The target is a thioesterase from Flavobacteriales: MIEFSTVPFRVRYSETDQMGFVHHSNYLKYFEMARIEWLNSIGYSYKKLEEEGIVMPVLTADLKFKKPCFFDDLLTVYLYINEIPQTRIFFKYMITNQLKNKVAYGNTSLAFLDTRKRIPIRCPKNFIDSIQSLL

The starting antibody Fv, numbered sequentially along each chain: VH: EVQLVESGGGLVQPKGSLKLSCAASGFTISDYEMNWVRQAPGKGLEWVARIDELFGEIVTYYADSVKDRFTISRDDSQSMLYLQMNNLKTEDTAMYYCVRPGFAYWGQGTSVTVSS VL: DIQMTQSPASLSASVGETVTITCRASGNIGTNVAWFQQKQGKSPQLLVYNANDLLDGVPSRFSGSGSGTQYSLKINSLQPEDFGSYYCQHDTSSSSTFGGGTKLEIK

Modelled complex:
């Protein structure tokens, strides 16, 4: 199982709604931040994938809220991968605040697309080789 | 009000067993990682064990010094955290604390003495 | 696992003085450090998290600093209630490590 966490970050005022709670749409941005940081950490960034002619669109996303988040909360997103990608990669997420209270869970699935032909492909072998020892 | 109250400490002989309890109130125990931390007399703090729940599944972690001898568990319906300690050694002599996440909430501790 | 080396092991100072306690990590841990105070006969209390963030209710004379491998807890204008032991901590999803502690005694 791969486990990764983001650098802790502060909730911005613009991310909160009239009640002072983080609007649910921003949690998907937090998940994306975690994917970007993880890919960078393994040397296989979105930029590297794009240079190889590959993009990873989100196919599904879900959220489960545990506790509200507020402006200036210090959040950490934990990212987990439990299986070797084939045609899709599955991410699980858990977010904690400054006191390590769990505030949200989530899942995303992403495909691999050839950018030129605009068709689904299998997970690139170079990508699998980069992560297989971590599983 | 968050409260953590440890119990079950006492005097036990080497190779013996003891089960510590921690009664939690003011919060739902299953929503939080829970920890045991110990402190030998006149010594520093040592983390012992953690129980957490990720995606509906219980996960547990142990310090190398207690791995395979200690078992952390919880009873969500009774709001209780436990530490089952087996094959006890004299170096397990310590005050044992029940701790909630961020290490912001500590119980008062329960004393364990392992002596011949 | 990361080791936390805390210094000094003990420290004597007068009320009104400023003291600094240090903690060194065996590897880069960013800002993932907390500081605790333990008064004799009492449970530890969290003072600082994320290297430099004060827990609500902690007096502003306490401050944390550092990143990477070097961290400090500074106590300005010591008060009589500040004596006791202090611990740094690094915490991960699967383990936690405390420094060896610093006993602060008031002269």
């Amino acid at each position: 199982m791969i486990e990764f966490s983001t650098v802790p970050f502060r909730v911005r005022y613009s991310e909160t709604d009239q009640m002072g709670f983080v609007h649910h749409s921003n949690y998907l941005k937090y998940f994306e931040m975690a994917r970007i940081e993880w890919l960078n950490s393994i040397g296989y960034s979105y930029k590297k994938l794009e240079e190889e002619g590959i993009v990873m669109p989100v196919l599904t996303a879900d959220l489960k809220f545990k506790k509200p988040c507020f402006f200036d909360d210090l959040l950490t997103v934990y990212l987990y991968i439990n299986e070797i990608p084939q045609t899709r990669i599955f991410f699980k997420y858990m977010i904690t605040n400054q006191l390590k209270n769990k505030v949200a869970y989530g899942n995303t699935s992403l495909a691999f697309l050839d950018t030129r032909k605009r068709i689904p492909i299998r997970c690139p072998k170079n990508f699998i080789d980069s992560i297989q020892s971590l599983l | 009000e968050v409260q953590l109250v440890e119990s079950g400490g006492g005097l036990v002989q080497p190779k013996g067993s003891l089960k510590l309890s921690c009664a939690a109130s003011g919060f739902t125990i299953s929503d939080y990682e829970m920890n045991w931390v110990r402190q030998a007399p006149g010594k520093g703090l040592e983390w012992v064990a953690r129980i957490d729940e990720l995606f509906g599944e219980i996960v547990t972690y142990y310090a190398d010094s207690v791995k395979d001898r200690f078992t952390i568990s919880r009873d969500d319906s009774q709001s209780m955290l436990y530490l089952q300690m087996n094959n006890l050694k004299t170096e397990d002599t310590a005050m044992y604390y029940c701790v909630r996440p961020g290490f912001a909430y500590w119980g008062q501790g329960t004393s364990v003495t392992v002596s011949s | 696992d990361i080791q936390m080396t805390q210094s000094p092991a003990s420290l004597s100072a007068s009320v009104g003085e400023t003291v600094t306690i240090t903690c060194r990590a065996s590897g880069n841990i960013g800002t993932n450090v907390a500081w605790f105070q333990q008064k004799q006969g009492k449970s530890p209390q969290l003072l600082v998290y994320n290297a430099n963030d004060l827990l609500d209710g902690v007096p502003s004379r306490f401050s944390g600093s550092g990143s990477g491998t070097q961290y400090s807890l500074k106590i300005n204008s010591l008060q009589p209630e500040d004596f006791g032991s202090y611990y740094c901590q690094h915490d991960t999803s699967s383990s936690s490590t405390f420094g060896g502690g610093t006993k602060l005694e008031i002269k």

All structures and binding outcomes here are computed predictions, not measurements.

## Round 1: VL 93

Is VL Ser93 to Gly likely to harm binding? Yes, the predicted loss is large. This CDR-L3 serine hydrogen-bonds to target Glu3. Glycine has no hydroxyl to offer, and the variant cannot be placed reliably on the target.

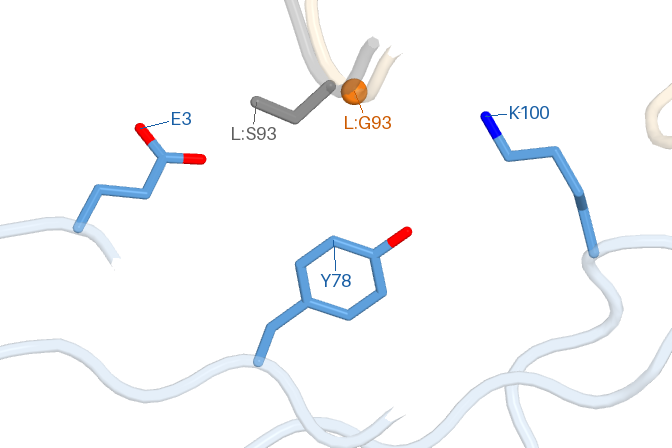
VL Ser93 (gray) to Gly (orange), with target Glu3, Tyr78 and Lys100 in blue. The close-ups each come from a single predicted structure, whose polar contacts are dashed; the text counts only contacts that most of the models share.

## Round 2: VH 54 and VL 49

Is VH Leu54 to Phe with VL Tyr49 to Thr worth pursuing? No, it is predicted to bind far worse than the parent. VH Leu54 in CDR-H2 rests against target Tyr80, and the framework residue VL Tyr49 against target Gln98. Enlarging one and shrinking the other leaves no dependable binding mode, and either could be responsible.

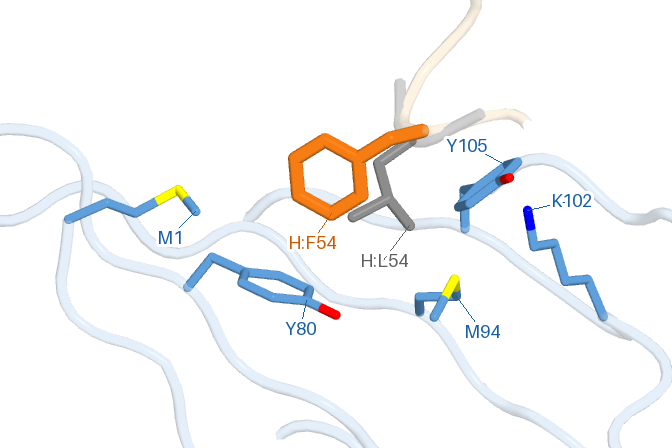
VH Leu54 to Phe, with target Tyr80, Met94 and Tyr105.

## Round 3: VH 55

Does VH Phe55 to Val leave predicted binding increased, decreased or unchanged? Greatly decreased. The CDR-H2 ring nestles among target Tyr80, Lys92, Tyr93 and Tyr105. The variant has no convincing fit, probably because valine is too short to cover this largely aromatic strand surface.

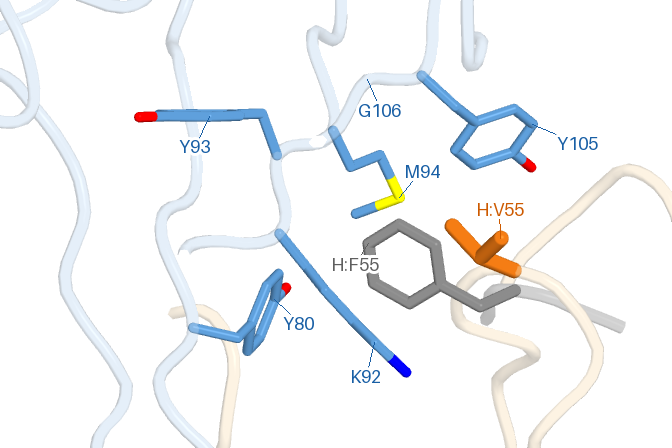
VH Phe55 to Val, with target Tyr80, Lys92, Tyr93 and Tyr105.

## Round 4: VL 49

How does VL Tyr49 to Asp look for binding? Poor; modelled binding deteriorates sharply. Tyrosine lays a broad side chain against target Gln98, which a short, charged aspartate presumably cannot match. Where the variant would sit is unclear.

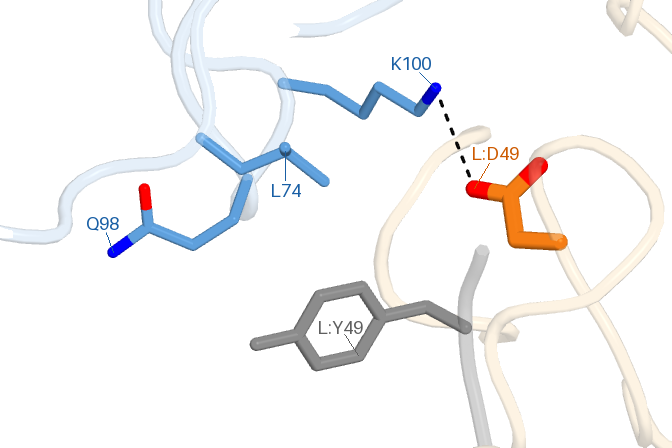
VL Tyr49 to Asp, with target Leu74, Gln98 and Lys100.

## Round 5: VH 101 and VL 91

Is VH Pro101 to Trp with VL Asp91 to Trp predicted to bind more strongly? No, it is expected to bind far more weakly. Both parent residues meet target Lys100, the CDR-H3 proline by packing and the CDR-L3 aspartate through a salt bridge. The tryptophans add bulk and remove the complementary charge, and no reliable complex emerges.

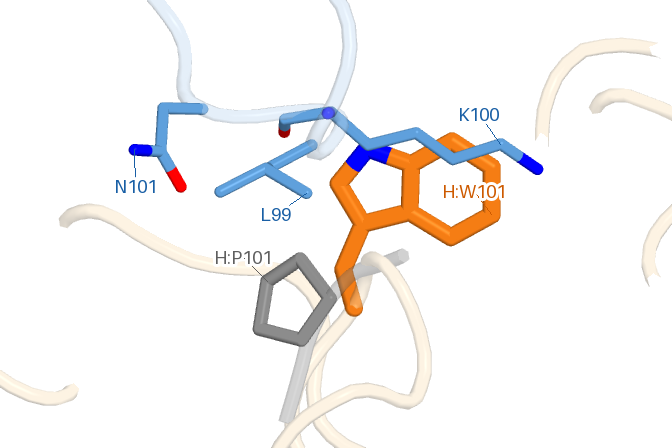
VH Pro101 to Trp, overlaid on the parent's pose, with target Leu99, Lys100 and Asn101.

## Round 6: VH 101

Good or bad for binding: VH Pro101 to Trp alone? Very bad, the prediction says. Even with VL Asp91 retained, the antibody's placement is uncertain. The space that proline occupies beside target Lys100 may be too tight for an indole ring.

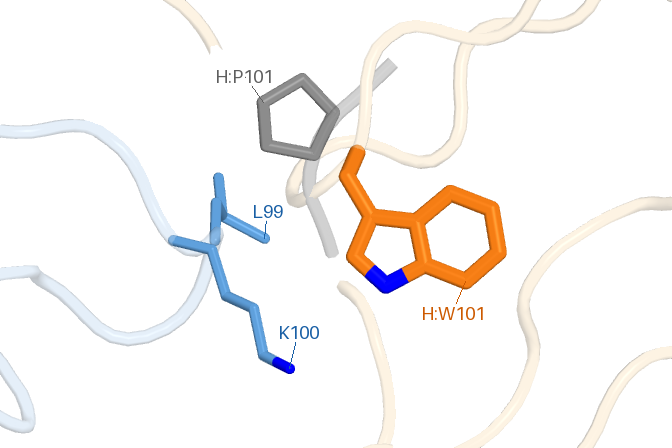
VH Pro101 to Trp, with target Leu99 and Lys100.

## Round 7: VL 93

Is VL Ser93 to Asp likely to harm binding? Yes, severe harm is predicted. A hydrogen-bond partner for target Glu3 gives way to a second negative charge. Repulsion is a plausible cause, though there is no trustworthy structure to confirm it.

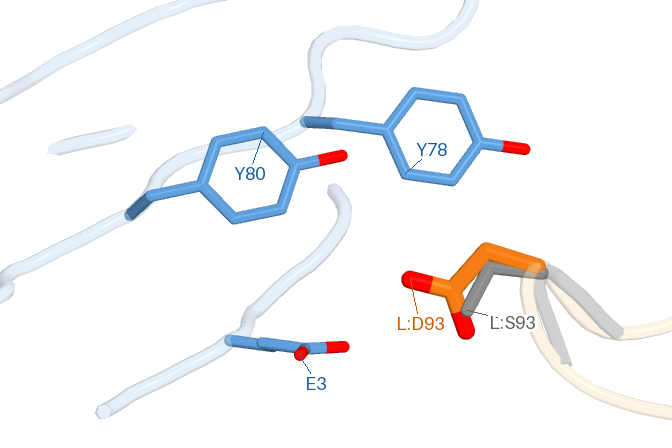
VL Ser93 to Asp, with target Glu3, Tyr78 and Tyr80.

## Round 8: VH 53 and VL 53

Is VH Glu53 to Trp with VL Asp53 to Gln worth pursuing? No, computed binding is far worse. VH Glu53 in CDR-H2 makes backbone hydrogen bonds with target Lys102 and Tyr105, while VL Asp53 in CDR-L2 forms a salt bridge with target Arg10. The variant finds no clear seat. Added bulk or lost charge could be the reason, but the mutations are not separated.

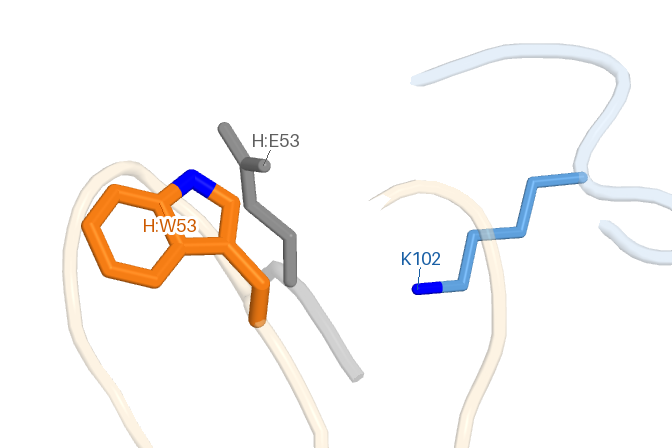
VH Glu53 to Trp, with target Lys102.

## Round 9: VL 53 and VL 93

Is VL Asp53 to Gln with VL Ser93 to Val predicted to bind more strongly? No, it appears weaker in the model. The salt bridge to target Arg10 becomes a hydrogen bond, and valine trades serine's bond to target Glu3 for contact with target Tyr78. The new packing seems not to repay the polar losses.

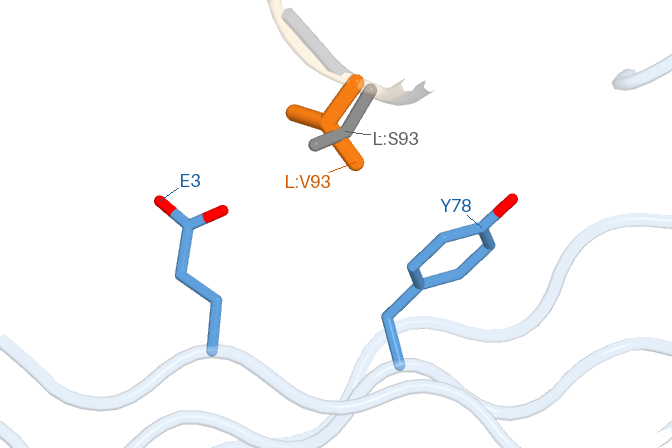
VL Ser93 to Val, with target Glu3 and Tyr78.

## Round 10: VH 54

Good or bad for binding: VH Leu54 to Ser? Bad, with a large predicted drop. Small, polar serine probably cannot replace leucine's hydrophobic contact with target Tyr80, and the variant's binding mode is unresolved.

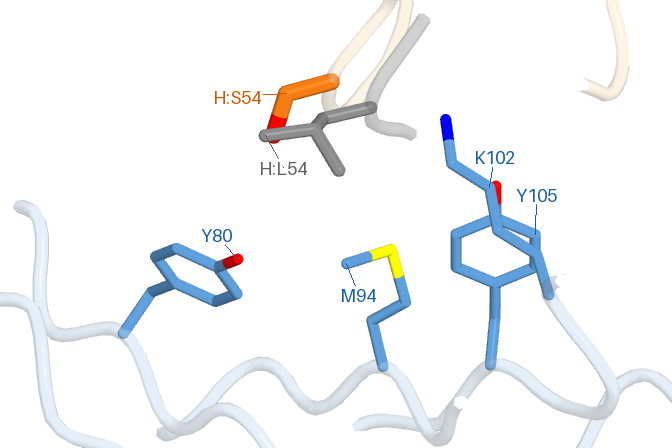
VH Leu54 to Ser, with target Tyr80, Met94 and Tyr105.

## Round 11: VH 53 and VH 55

Is VH Glu53 to Tyr with VH Phe55 to Leu likely to harm binding? Yes, it is expected to be very harmful. The pair alters the residue backbone-bonded to target Lys102 and Tyr105 and removes the ring lying against target Tyr80 and its neighbours. No credible fit results. Losing the ring may matter, as in round 3, but neither mutation is isolated.

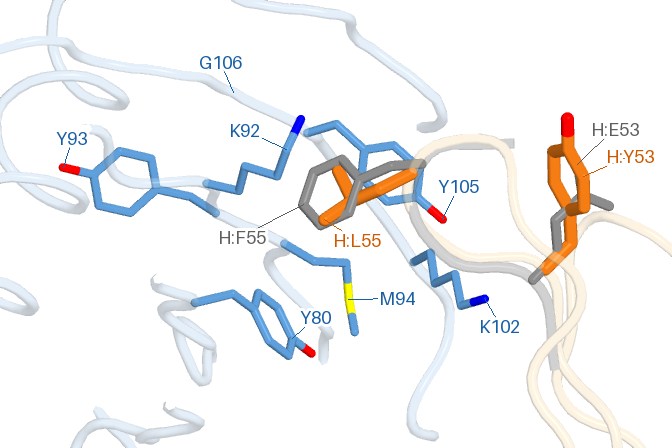
VH Glu53 to Tyr and VH Phe55 to Leu, overlaid on the parent's pose, with target Tyr80, Lys102 and Tyr105.

## Round 12: VL 91

Is VL Asp91 to Glu worth pursuing? Not for binding, which is predicted to be about the same. The longer side chain keeps the negative charge but lies against target Lys100 instead of forming the salt bridge, so that exact pairing seems dispensable. The starting design remains the parent.

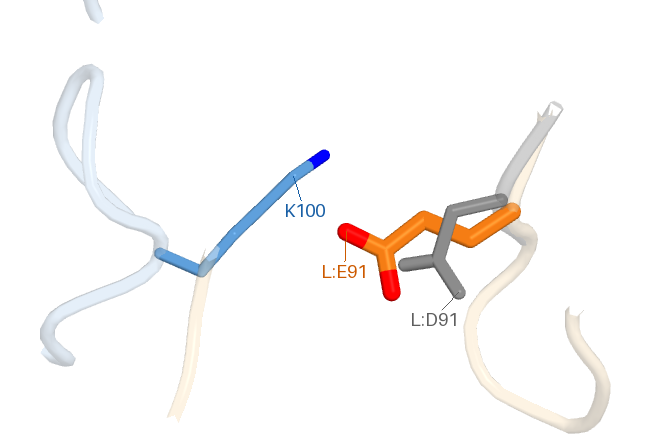
VL Asp91 to Glu, with target Lys100.

## Round 13: VH 54

Does VH Leu54 to Arg leave predicted binding increased, decreased or unchanged? Increased, and the variant becomes the parent. Contact shifts from target Tyr80 to target Met94. Arginine's long aliphatic stem may supply packing surface that leucine also has and serine lacks.

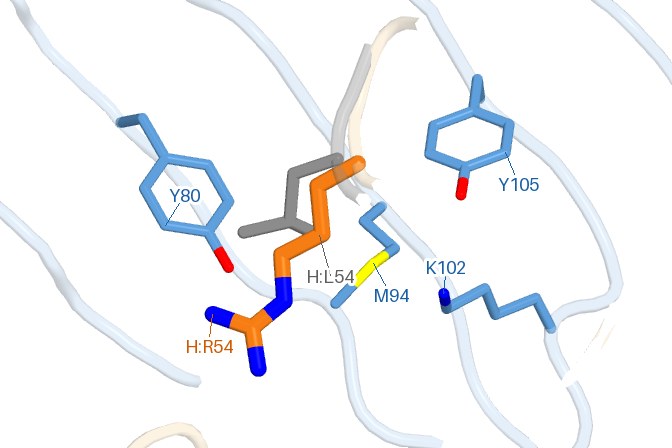
VH Leu54 to Arg, with target Tyr80 and Met94.

## Round 14: VH 101

How does VH Pro101 to Ala look for binding? Promising: predicted binding improves, and the mutation joins VH Arg54 in the parent. Proline presses on target Lys100, whereas alanine only grazes target Leu99 and Lys100. VH Arg54 also leaves target Met94, and VH Gly102 loses its backbone hydrogen bond with target Leu99. These losses do not explain the gain, though a preference for small residues would fit the tryptophan result.

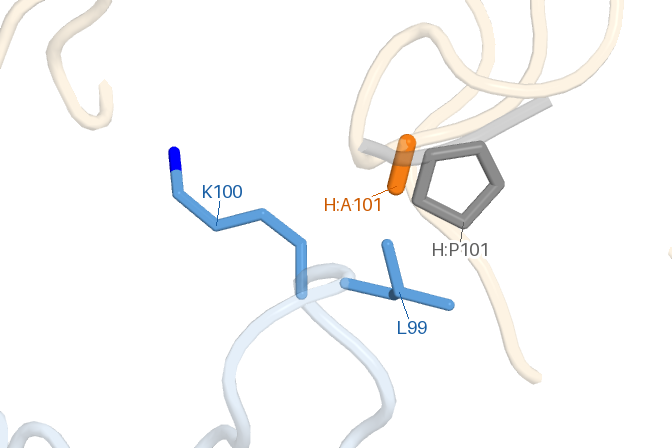
VH Pro101 to Ala, with target Leu99 and Lys100.

## Round 15: VH 54 and VL 93

Is VH Arg54 to Leu with VL Ser93 to Arg predicted to bind more strongly? Yes, modelled binding is stronger, and both mutations are carried forward. In the parent, target Glu3 has a salt bridge with VH Arg54 and a hydrogen bond with VL Ser93. Now VL Arg93 supplies the salt bridge, hydrogen-bonds to target Tyr80 and stretches along target Glu3, Tyr78 and Met94, while VH Leu54 returns to target Tyr80. This division of work plausibly helps, but the credit belongs to the pair.

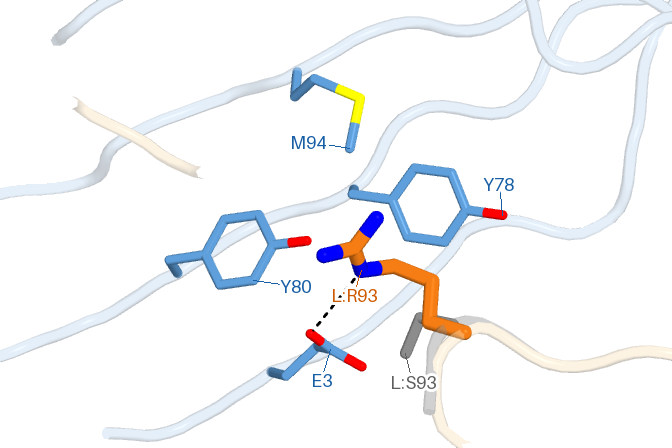
VL Ser93 to Arg, with target Glu3, Tyr78, Tyr80 and Met94.

## Round 16: VH 100 and VL 49

Good or bad for binding: VH Arg100 to Thr with VL Tyr49 to Ser? Bad; predicted binding falls, and the parent stays. VH Arg100 in CDR-H3 only brushes target Asn101, and VL Tyr49 leans on target Gln98. Neither replacement holds a lasting contact. VH Leu54 gains contact with target Met94 and VH Gly102 regains its bond to target Leu99, apparently without making up the difference.

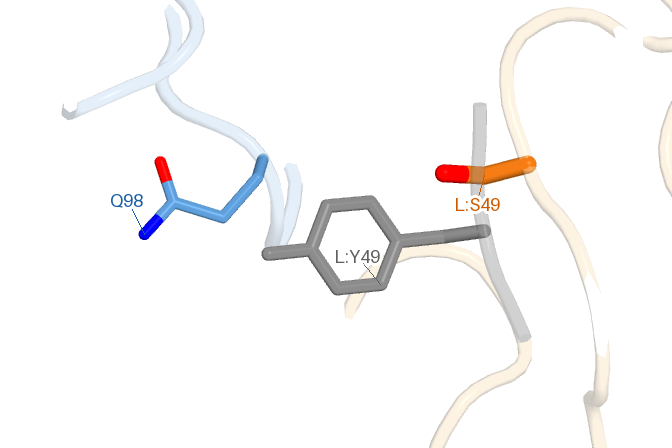
VL Tyr49 to Ser, with target Gln98.

## Round 17: VL 93

Is VL Arg93 to Trp likely to harm binding? Yes, the computed loss is large, and the mutation is dropped. Of arginine's contacts, tryptophan keeps only target Tyr78, and giving up the salt bridge to target Glu3 is probably costly. Elsewhere, VH Glu33 and VH Ala101 settle against target Lys100, but VH Arg50 brings a like charge close to that lysine.

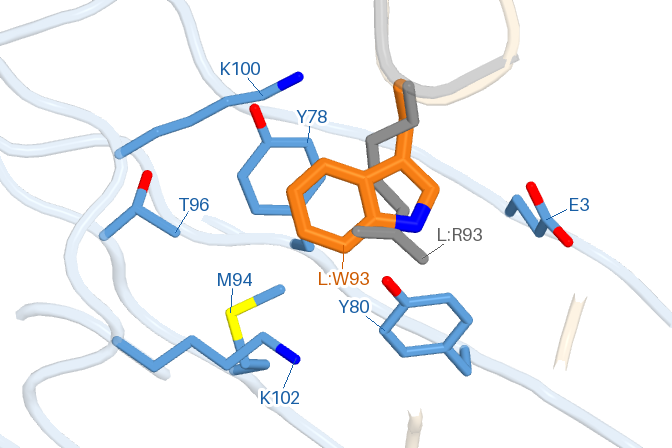
VL Arg93 to Trp, with target Glu3, Tyr78, Tyr80 and Met94.

## The resulting design

The best design comes from round 15 and is predicted to bind far better than the start. It carries VH Pro101 to Ala and VL Ser93 to Arg, with leucine restored at VH 54.

Its sequences are: VH: EVQLVESGGGLVQPKGSLKLSCAASGFTISDYEMNWVRQAPGKGLEWVARIDELFGEIVTYYADSVKDRFTISRDDSQSMLYLQMNNLKTEDTAMYYCVRAGFAYWGQGTSVTVSS VL: DIQMTQSPASLSASVGETVTITCRASGNIGTNVAWFQQKQGKSPQLLVYNANDLLDGVPSRFSGSGSGTQYSLKINSLQPEDFGSYYCQHDTRSSSTFGGGTKLEIK

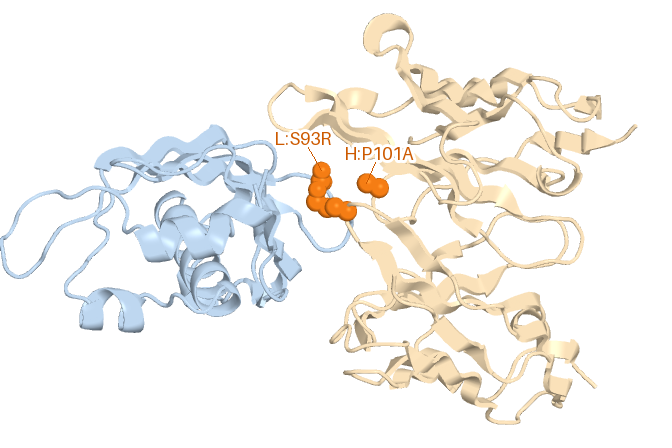
The whole complex, with the target pale blue, the antibody pale orange and the side chains that differ from the start as orange spheres.

## What this target wants from a binder

On the target's strands, the predictions favor an aromatic ring at VH 55, against target Tyr80, Lys92, Tyr93 and Tyr105, beside a side chain with aliphatic reach, leucine or arginine, at VH 54. At VL 93 they favor a hydrogen-bond donor for target Glu3, with arginine adding charge and packing in the best design.

The target's basic residues meet aspartates: VH Asp31 pairs with target Lys66, VH Asp52 with target Lys102, VL Asp53 with target Arg10 and VL Asp91 with target Lys100, where glutamate does about as well. VL Tyr49 covers target Gln98, VH Tyr32 meets target Asn101, VL Asn50 touches target Leu74, and VH Glu53 keeps a backbone bond to target Lys102. At VH 101, small alanine is preferred despite making little contact.

The predictions disfavor tryptophan at VH 101; glycine, aspartate or tryptophan at VL 93; and short replacements for the packing side chains at VH 54, VH 55 and VL 49.